Biochemist: An arginine stands out among the small side chains of one helix in our target, a peptidoglycan binding-like domain-containing protein from Streptomyces.

The target is: MSPGEWMPRTVIIAPANTAEREAVKTAQRALRLPETGDMDNATKAALRGVQNLFKLPVTGVLDRATAEALDRLRPPSLRE

The starting minibinder is: MKKSELELLEIFQEMREEREEEPDDYYIGRLRSAIRRLFEEEGVDVTEEELEEIVEFYIHAFRALLALD

Co-folded model of the target and the binder:
């Protein structure tokens, strides 16, 4: 699967379908959290941390910019 | 912006200014405390194991950010 294909095309505040749940699970895996597929408080807090680090709007929701940041942080196979 | 989020921003700004590719115990400790507070403000309990993994994630994220800069 291409890295960018998991990324949401819209803002995910609460996943409403299978594709959005899978996007949330992918984000949770990158954040080292349980892959519940739910936008729970732990996931929102971790998203705020990533947004803070990348100087993005700190919203706690999974938007495209946040997903792009998480995609760059996946296991560093090419960087090691 | 919450106080814990402001502290995170300050920590990363200081590390970036010093080009600290391998943060020492001082910065790791500040990072851990700020992340713990962030989760506490959201009412989320995290185990010490989960916290350690999240801290490692942010250190990895910081290194990636330095490479992009």
């Amino acid at each position: 699967m291409s890295p960018g294909e998991w990324m949401p095309r819209t803002v995910i505040i609460a996943p409403a379908n299978t594709a959005e749940r899978e996007a949330v699970k992918t984000a949770q895996r990158a954040l080292r959290l349980p892959e519940t597929g739910d936008m729970d408080n732990a996931t929102k807090a971790a998203l705020r941390g990533v947004q803070n680090l990348f100087k993005l709007p700190v919203t706690g929701v999974l938007d495209r910019a946040t997903a792009e940041a998480l995609d760059r942080l996946r296991p560093p196979s090419l960087r090691e | 912006m919450k106080k814990s989020e402001l502290e995170l921003l300050e920590i990363f700004q200081e590390m970036r200014e010093e080009r600290e590719e391998e943060p020492d115990d001082y910065y790791i400790g500040r990072l851990r405390s700020a992340i713990r507070r962030l989760f506490e403000e959201e009412g989320v309990d995290v185990t010490e194991e989960e916290l350690e993994e999240i801290v490692e994630f942010y250190i990895h994220a910081f290194r990636a950010l330095l490479a992009l800069d």

How do they meet?

Structural biologist: That arginine, Arg48, forms salt bridges with binder Glu5 and Glu42. The binder's second helix covers target Ala45, while its third reaches from target Leu31 to Phe54 and Leu73. All structures here are predicted, and every effect on binding is a computed judgment of the interface, not a measurement.

Biochemist: What does Y58S/L65F do to the binder?

Structural biologist: It ranks worse, with no reliable pose. Binder Tyr58 lies against target Gly49 and Val50 and hydrogen-bonds to the backbone, while binder Leu65 covers target Leu53 and Phe54. Serine may leave a gap, though either change could be responsible.

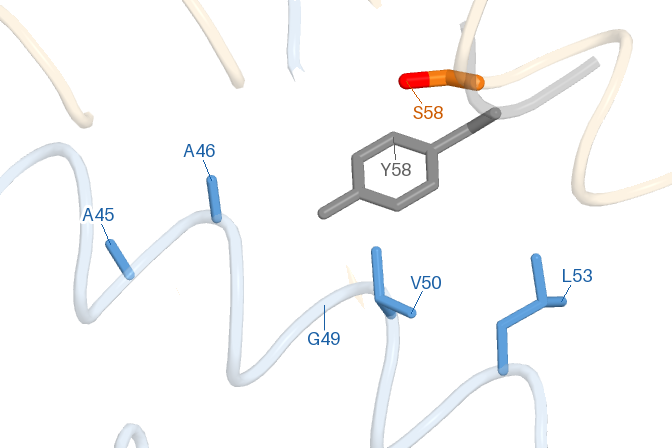
Y58S near target Ala46, Gly49 and Val50, with the old side chain gray, the new one orange and target residues blue. Throughout, dashed lines are the polar contacts of just the one model drawn; the text goes by what most predictions agree on, which may be fewer bonds.

Biochemist: And L8P/E42Q?

Structural biologist: Worse, and the model cannot place it confidently. Binder Leu8 only grazes target Asn52, but proline could disrupt the first helix. Glutamine also removes a charge facing target Arg48.

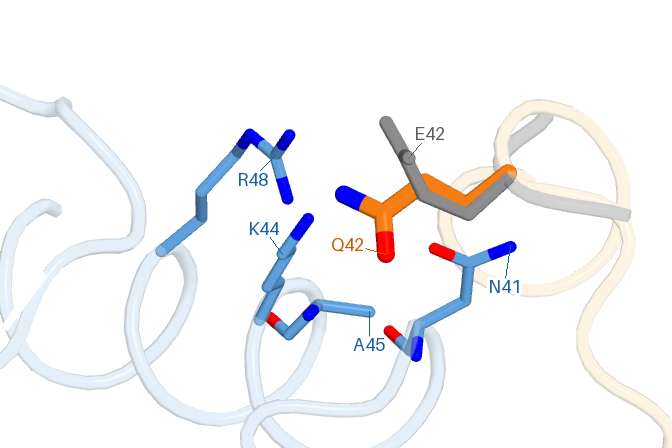
E42Q laid onto the earlier pose, near target Asn41, Ala45 and Arg48.

Biochemist: What about L38A/L65M?

Structural biologist: This mutant ranks worse, its position uncertain. Binder Leu38 rests on target Ala45, which alanine may be too short to reach.

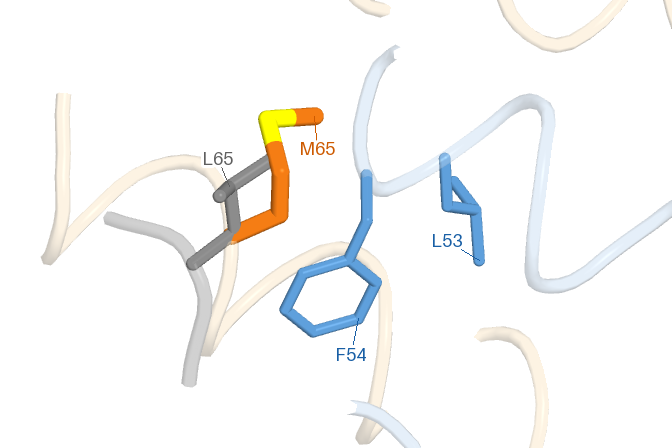
L65M beside target Leu53 and Phe54.

Biochemist: V44Y/I54Y/L65M?

Structural biologist: It ranks level with the incumbent, which stays. In the binder's loop, Tyr44 keeps target Ala42 but loses Asn41. Binder Tyr54 gains target Leu33, and binder Met65 preserves leucine's contacts, suggesting that L38A was the previous mutant's problem.

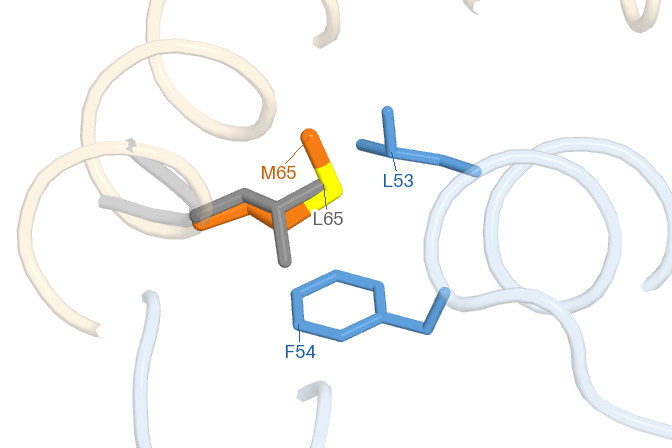
L65M with target Leu53 and Phe54.

Biochemist: How does Y58H/H60E fare?

Structural biologist: It ranks worse, without a dependable pose. Both original side chains hydrogen-bond to the target's backbone, binder His60 at Leu73. Glutamate cannot ordinarily donate such a bond, which may contribute.

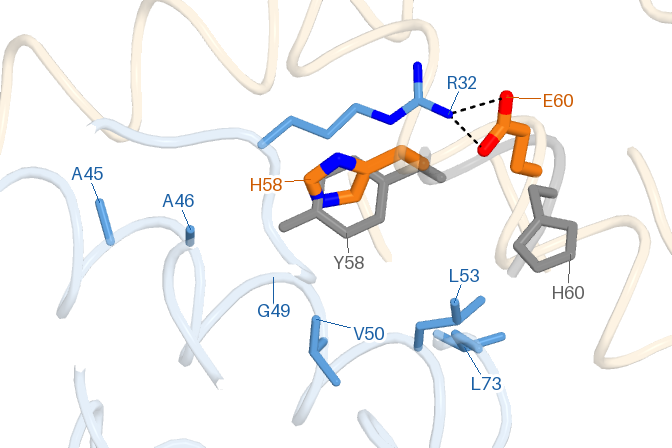
Y58H/H60E near target Ala46, Gly49, Val50 and Leu73.

Biochemist: And E5D/L68M?

Structural biologist: It ranks far better and becomes the incumbent. Binder Asp5 keeps the salt bridge to target Arg48 and the backbone hydrogen bond with Asn52. Binder Met68 settles against target Arg72, which leucine only brushed, and binder Leu38 now reaches target Arg48. Snugger packing may explain the gain, but neither change is isolated.

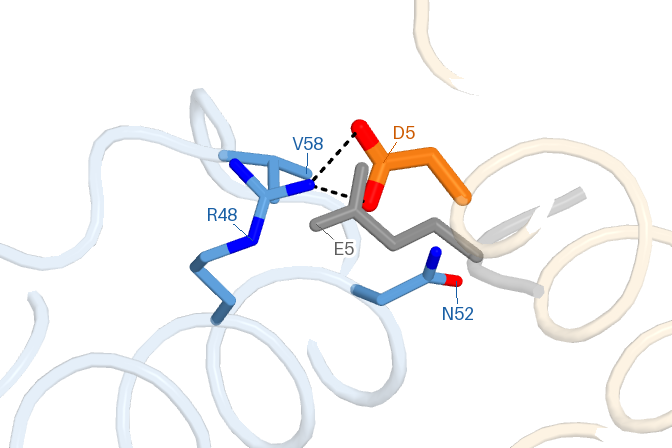
E5D beside target Arg48, Asn52 and Val58.

Biochemist: From there, V44T/F57Q/Y58I?

Structural biologist: Far worse, with no trustworthy placement. Binder Phe57 normally nestles among target Leu31, Arg32, Val50 and Leu73, a largely greasy pocket that probably suits glutamine poorly. The binder also gives up the Tyr58 ring and makes position 44 more polar.

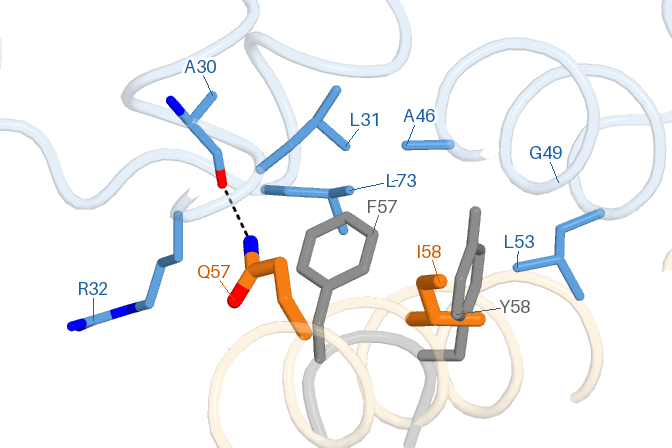
F57Q/Y58I near target Leu31, Arg32, Gly49 and Leu73.

Biochemist: What happens with E42N/I54Q/Y58H?

Structural biologist: The ranking hardly moves, so the incumbent stays. Binder Asn42 loses the bridge to target Arg48, and binder His58 only skims the surface. Perhaps in compensation, binder Gln54 hydrogen-bonds to the backbone of target Leu31, and binder Glu53 pairs with target Arg32.

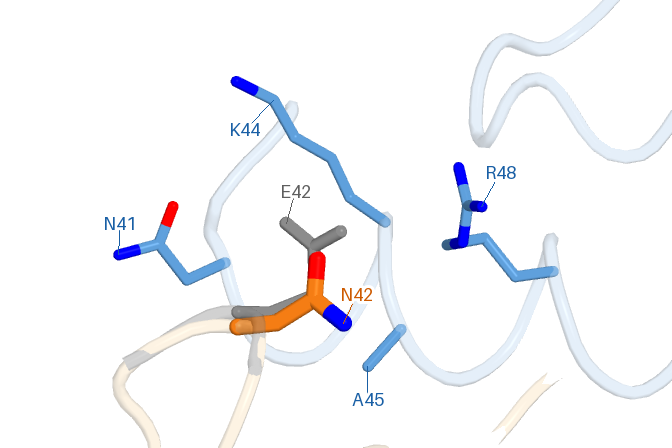
E42N beside target Asn41, Ala45 and Arg48.

Biochemist: L8S/F57M?

Structural biologist: That pair ranks far worse, leaving the pose unresolved. Binder Leu8 contributes little direct contact, so I suspect the loss of the Phe57 ring, although serine could also weaken the binder's first helix.

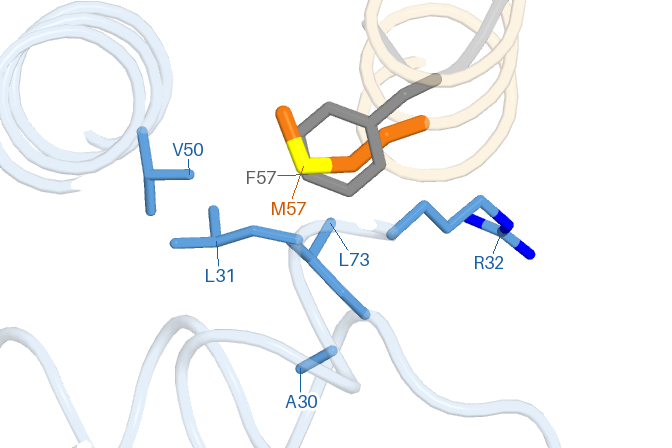
F57M near target Leu31, Arg32, Val50 and Leu73.

Biochemist: And Y58H/L65Y?

Structural biologist: It ranks worse. Binder Tyr65 retains target Leu53 and Phe54, but binder His58 loses the backbone bond to target Ala46 and sits loosely over Gly49 and Val50. This time no new bond appears to offset that.

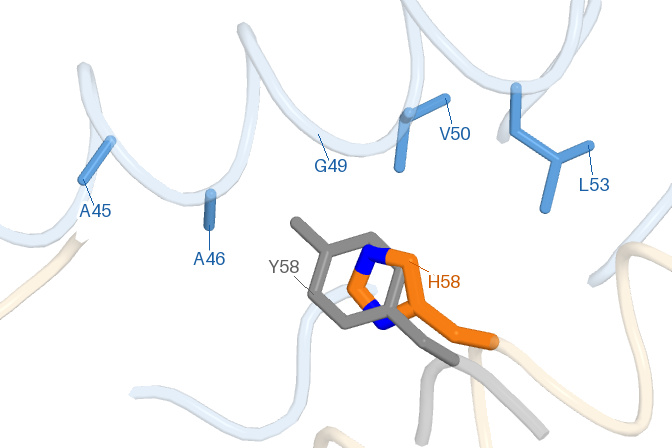
Y58H near target Ala46, Gly49, Val50 and Leu53.

Biochemist: What of D5N/L8I/E42D?

Structural biologist: Far worse, and no arrangement is convincing. Both binder partners of target Arg48 are altered, one neutralized and one shortened, which plausibly undermines the pairing. Isoleucine's part is unclear.

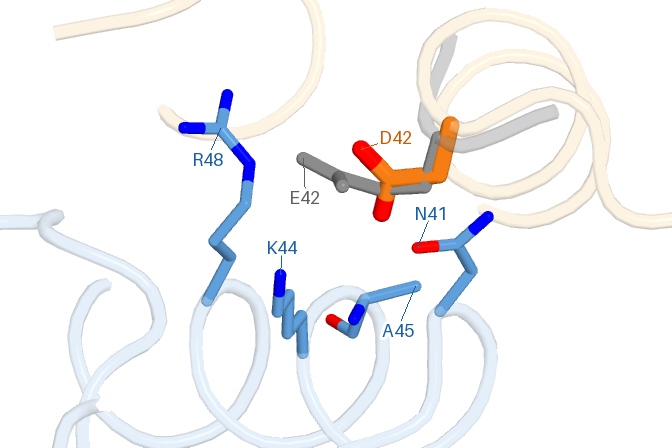
E42D laid onto the earlier pose, near target Asn41, Ala45 and Arg48.

Biochemist: R16N/E56A/L65A?

Structural biologist: The mutant ranks worse. Binder Asn16 loses arginine's hydrogen bond to the backbone of target Leu53, Ala56 drops a faint contact, and Ala65 scarcely reaches target Phe54. Binder Ile54 gains target Leu33, but binder Leu38 leaves Arg48. The shorter side chains seem to uncover too much.

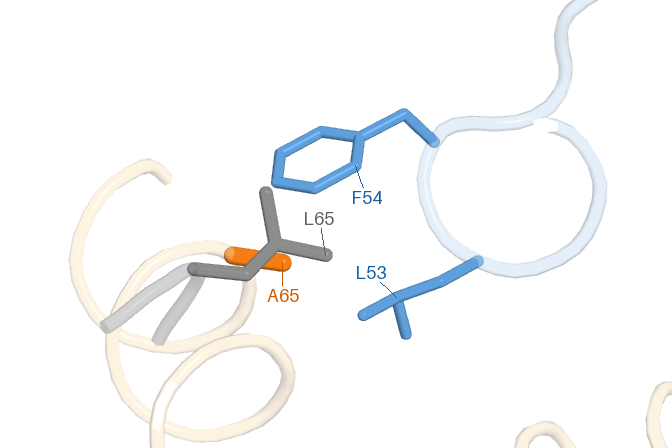
L65A beside target Leu53 and Phe54.

Biochemist: How about D5Y/L9Y/F62H?

Structural biologist: It ranks far worse and cannot be placed with confidence. The binder loses the Asp5 charge facing target Arg48, adds bulk near target Asn52, and trades Phe62 on target Leu53 for a more polar ring. Any of these might hurt.

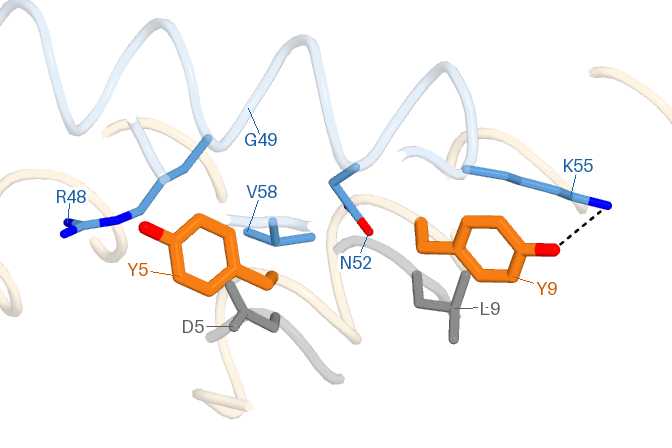
D5Y/L9Y near target Arg48, Gly49 and Asn52.

Biochemist: And L38N/E42N?

Structural biologist: Far worse. The binder shifts to a different pose, both asparagines hydrogen-bonding to target Asn52 instead of covering Ala45 and Arg48. Since E42N appeared in a mutant that held its rank, losing the binder's hydrophobic Leu38 is the likelier cause.

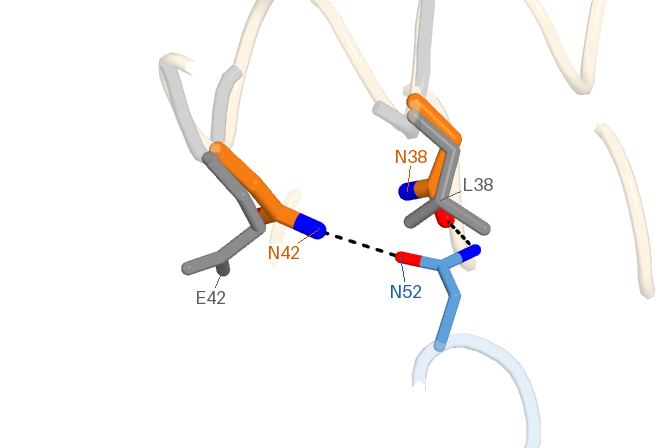
L38N/E42N near target Asn52, with the old binder laid onto the new pose.

Biochemist: What does E42N/E53R/I54Q give?

Structural biologist: A better rank, and a new incumbent. Binder Asn42 stays on target Ala45, though it and Leu38 lose Arg48. Binder Arg53 lies along target Arg32 despite their like charges, and Gln54 again bonds to the target's Leu31 backbone. The earlier level mutant had Y58H instead of E53R, so keeping tyrosine, adding arginine or both could make the difference.

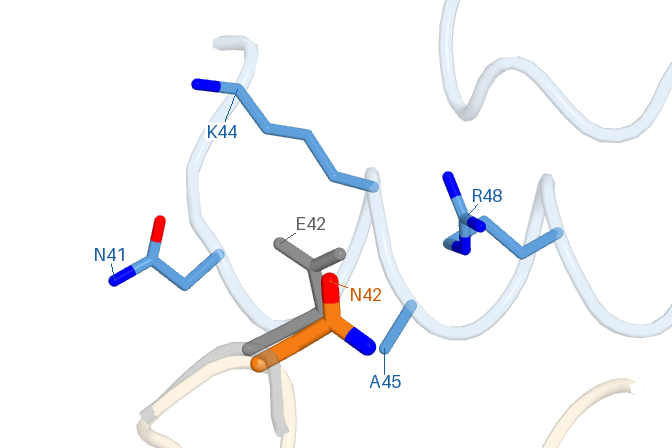
E42N with target Asn41, Ala45 and Arg48.

Biochemist: On that background, L9K/E56R/L65Y?

Structural biologist: This ranks better too, and takes over as incumbent. Binder Lys9 only grazes target Asn52, Arg56 has no lasting contact, and Tyr65 keeps target Phe54 but loses Leu53. The changed residues explain little, so the benefit may be indirect: binder Arg16 now leans on target Lys55, and binder Arg53 bonds to the target's Arg32 backbone.

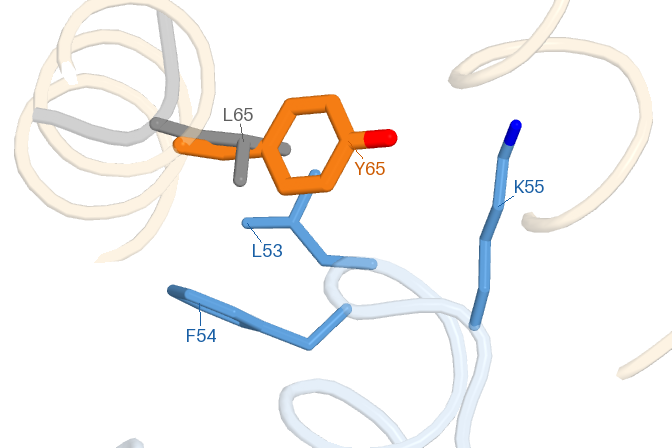
L65Y beside target Leu53, Phe54 and Lys55.

Biochemist: And F57M/H60F/F62L?

Structural biologist: It ranks far worse. Binder Phe60 and Leu62 keep their predecessors' contacts, but Met57 reaches only target Leu31 and Arg32, losing Val50 and Leu73. Binder Phe39 also loses target Ala46, and binder Arg53 its backbone bond. An underfilled pocket is the likely reason.

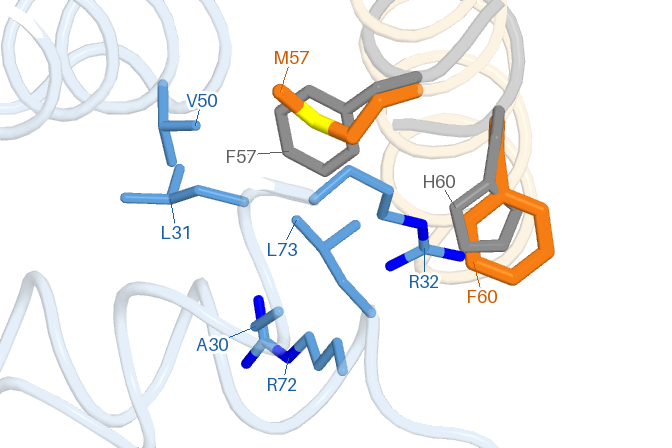
F57M/H60F near target Leu31, Arg32, Val50 and Leu73.

Biochemist: Which design comes out best overall?

Structural biologist: The one carrying E5D/L9K/E42N/E53R/I54Q/E56R/L65Y/L68M. It ranks far better than the start, with a confidently predicted interface.

Its sequence is: MKKSDLELKEIFQEMREEREEEPDDYYIGRLRSAIRRLFEENGVDVTEEELERQVRFYIHAFRAYLAMD

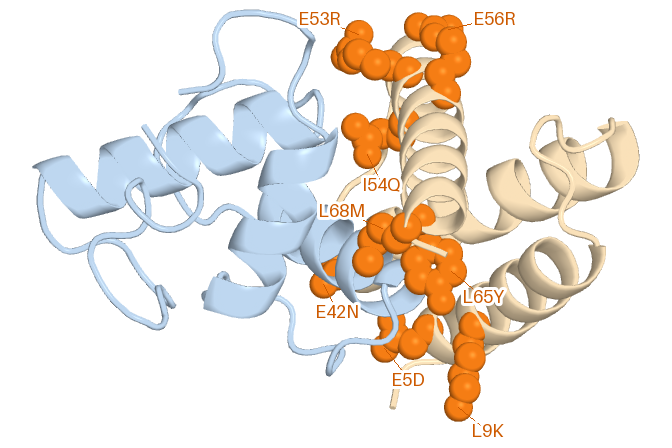
The final complex, with the target pale blue, the binder pale orange and side chains that differ from the start as orange spheres.

Biochemist: So what does this target want from a binder?

Structural biologist: The predictions favor a hydrophobic center, though the changes always came in groups. Binder Phe57 fills the pocket between target Leu31, Val50 and Leu73, Tyr58 covers target Gly49 while bonding to the backbone, and Leu38 and Phe39 cover target Ala45. They also favor sizable side chains at binder positions 65 and 68, against target Phe54 and Arg72.

Around that center, the favored binder has aspartate at 5 facing target Arg48, while the acid at 42 can be spared. Its Arg16, Arg53 and Gln54 supply hydrogen bonds to the target's backbone. The predictions argue against replacing binder Phe57, shrinking Leu38 or Tyr58, making Leu38 polar, cutting position 65 to alanine, or removing the charge at 5.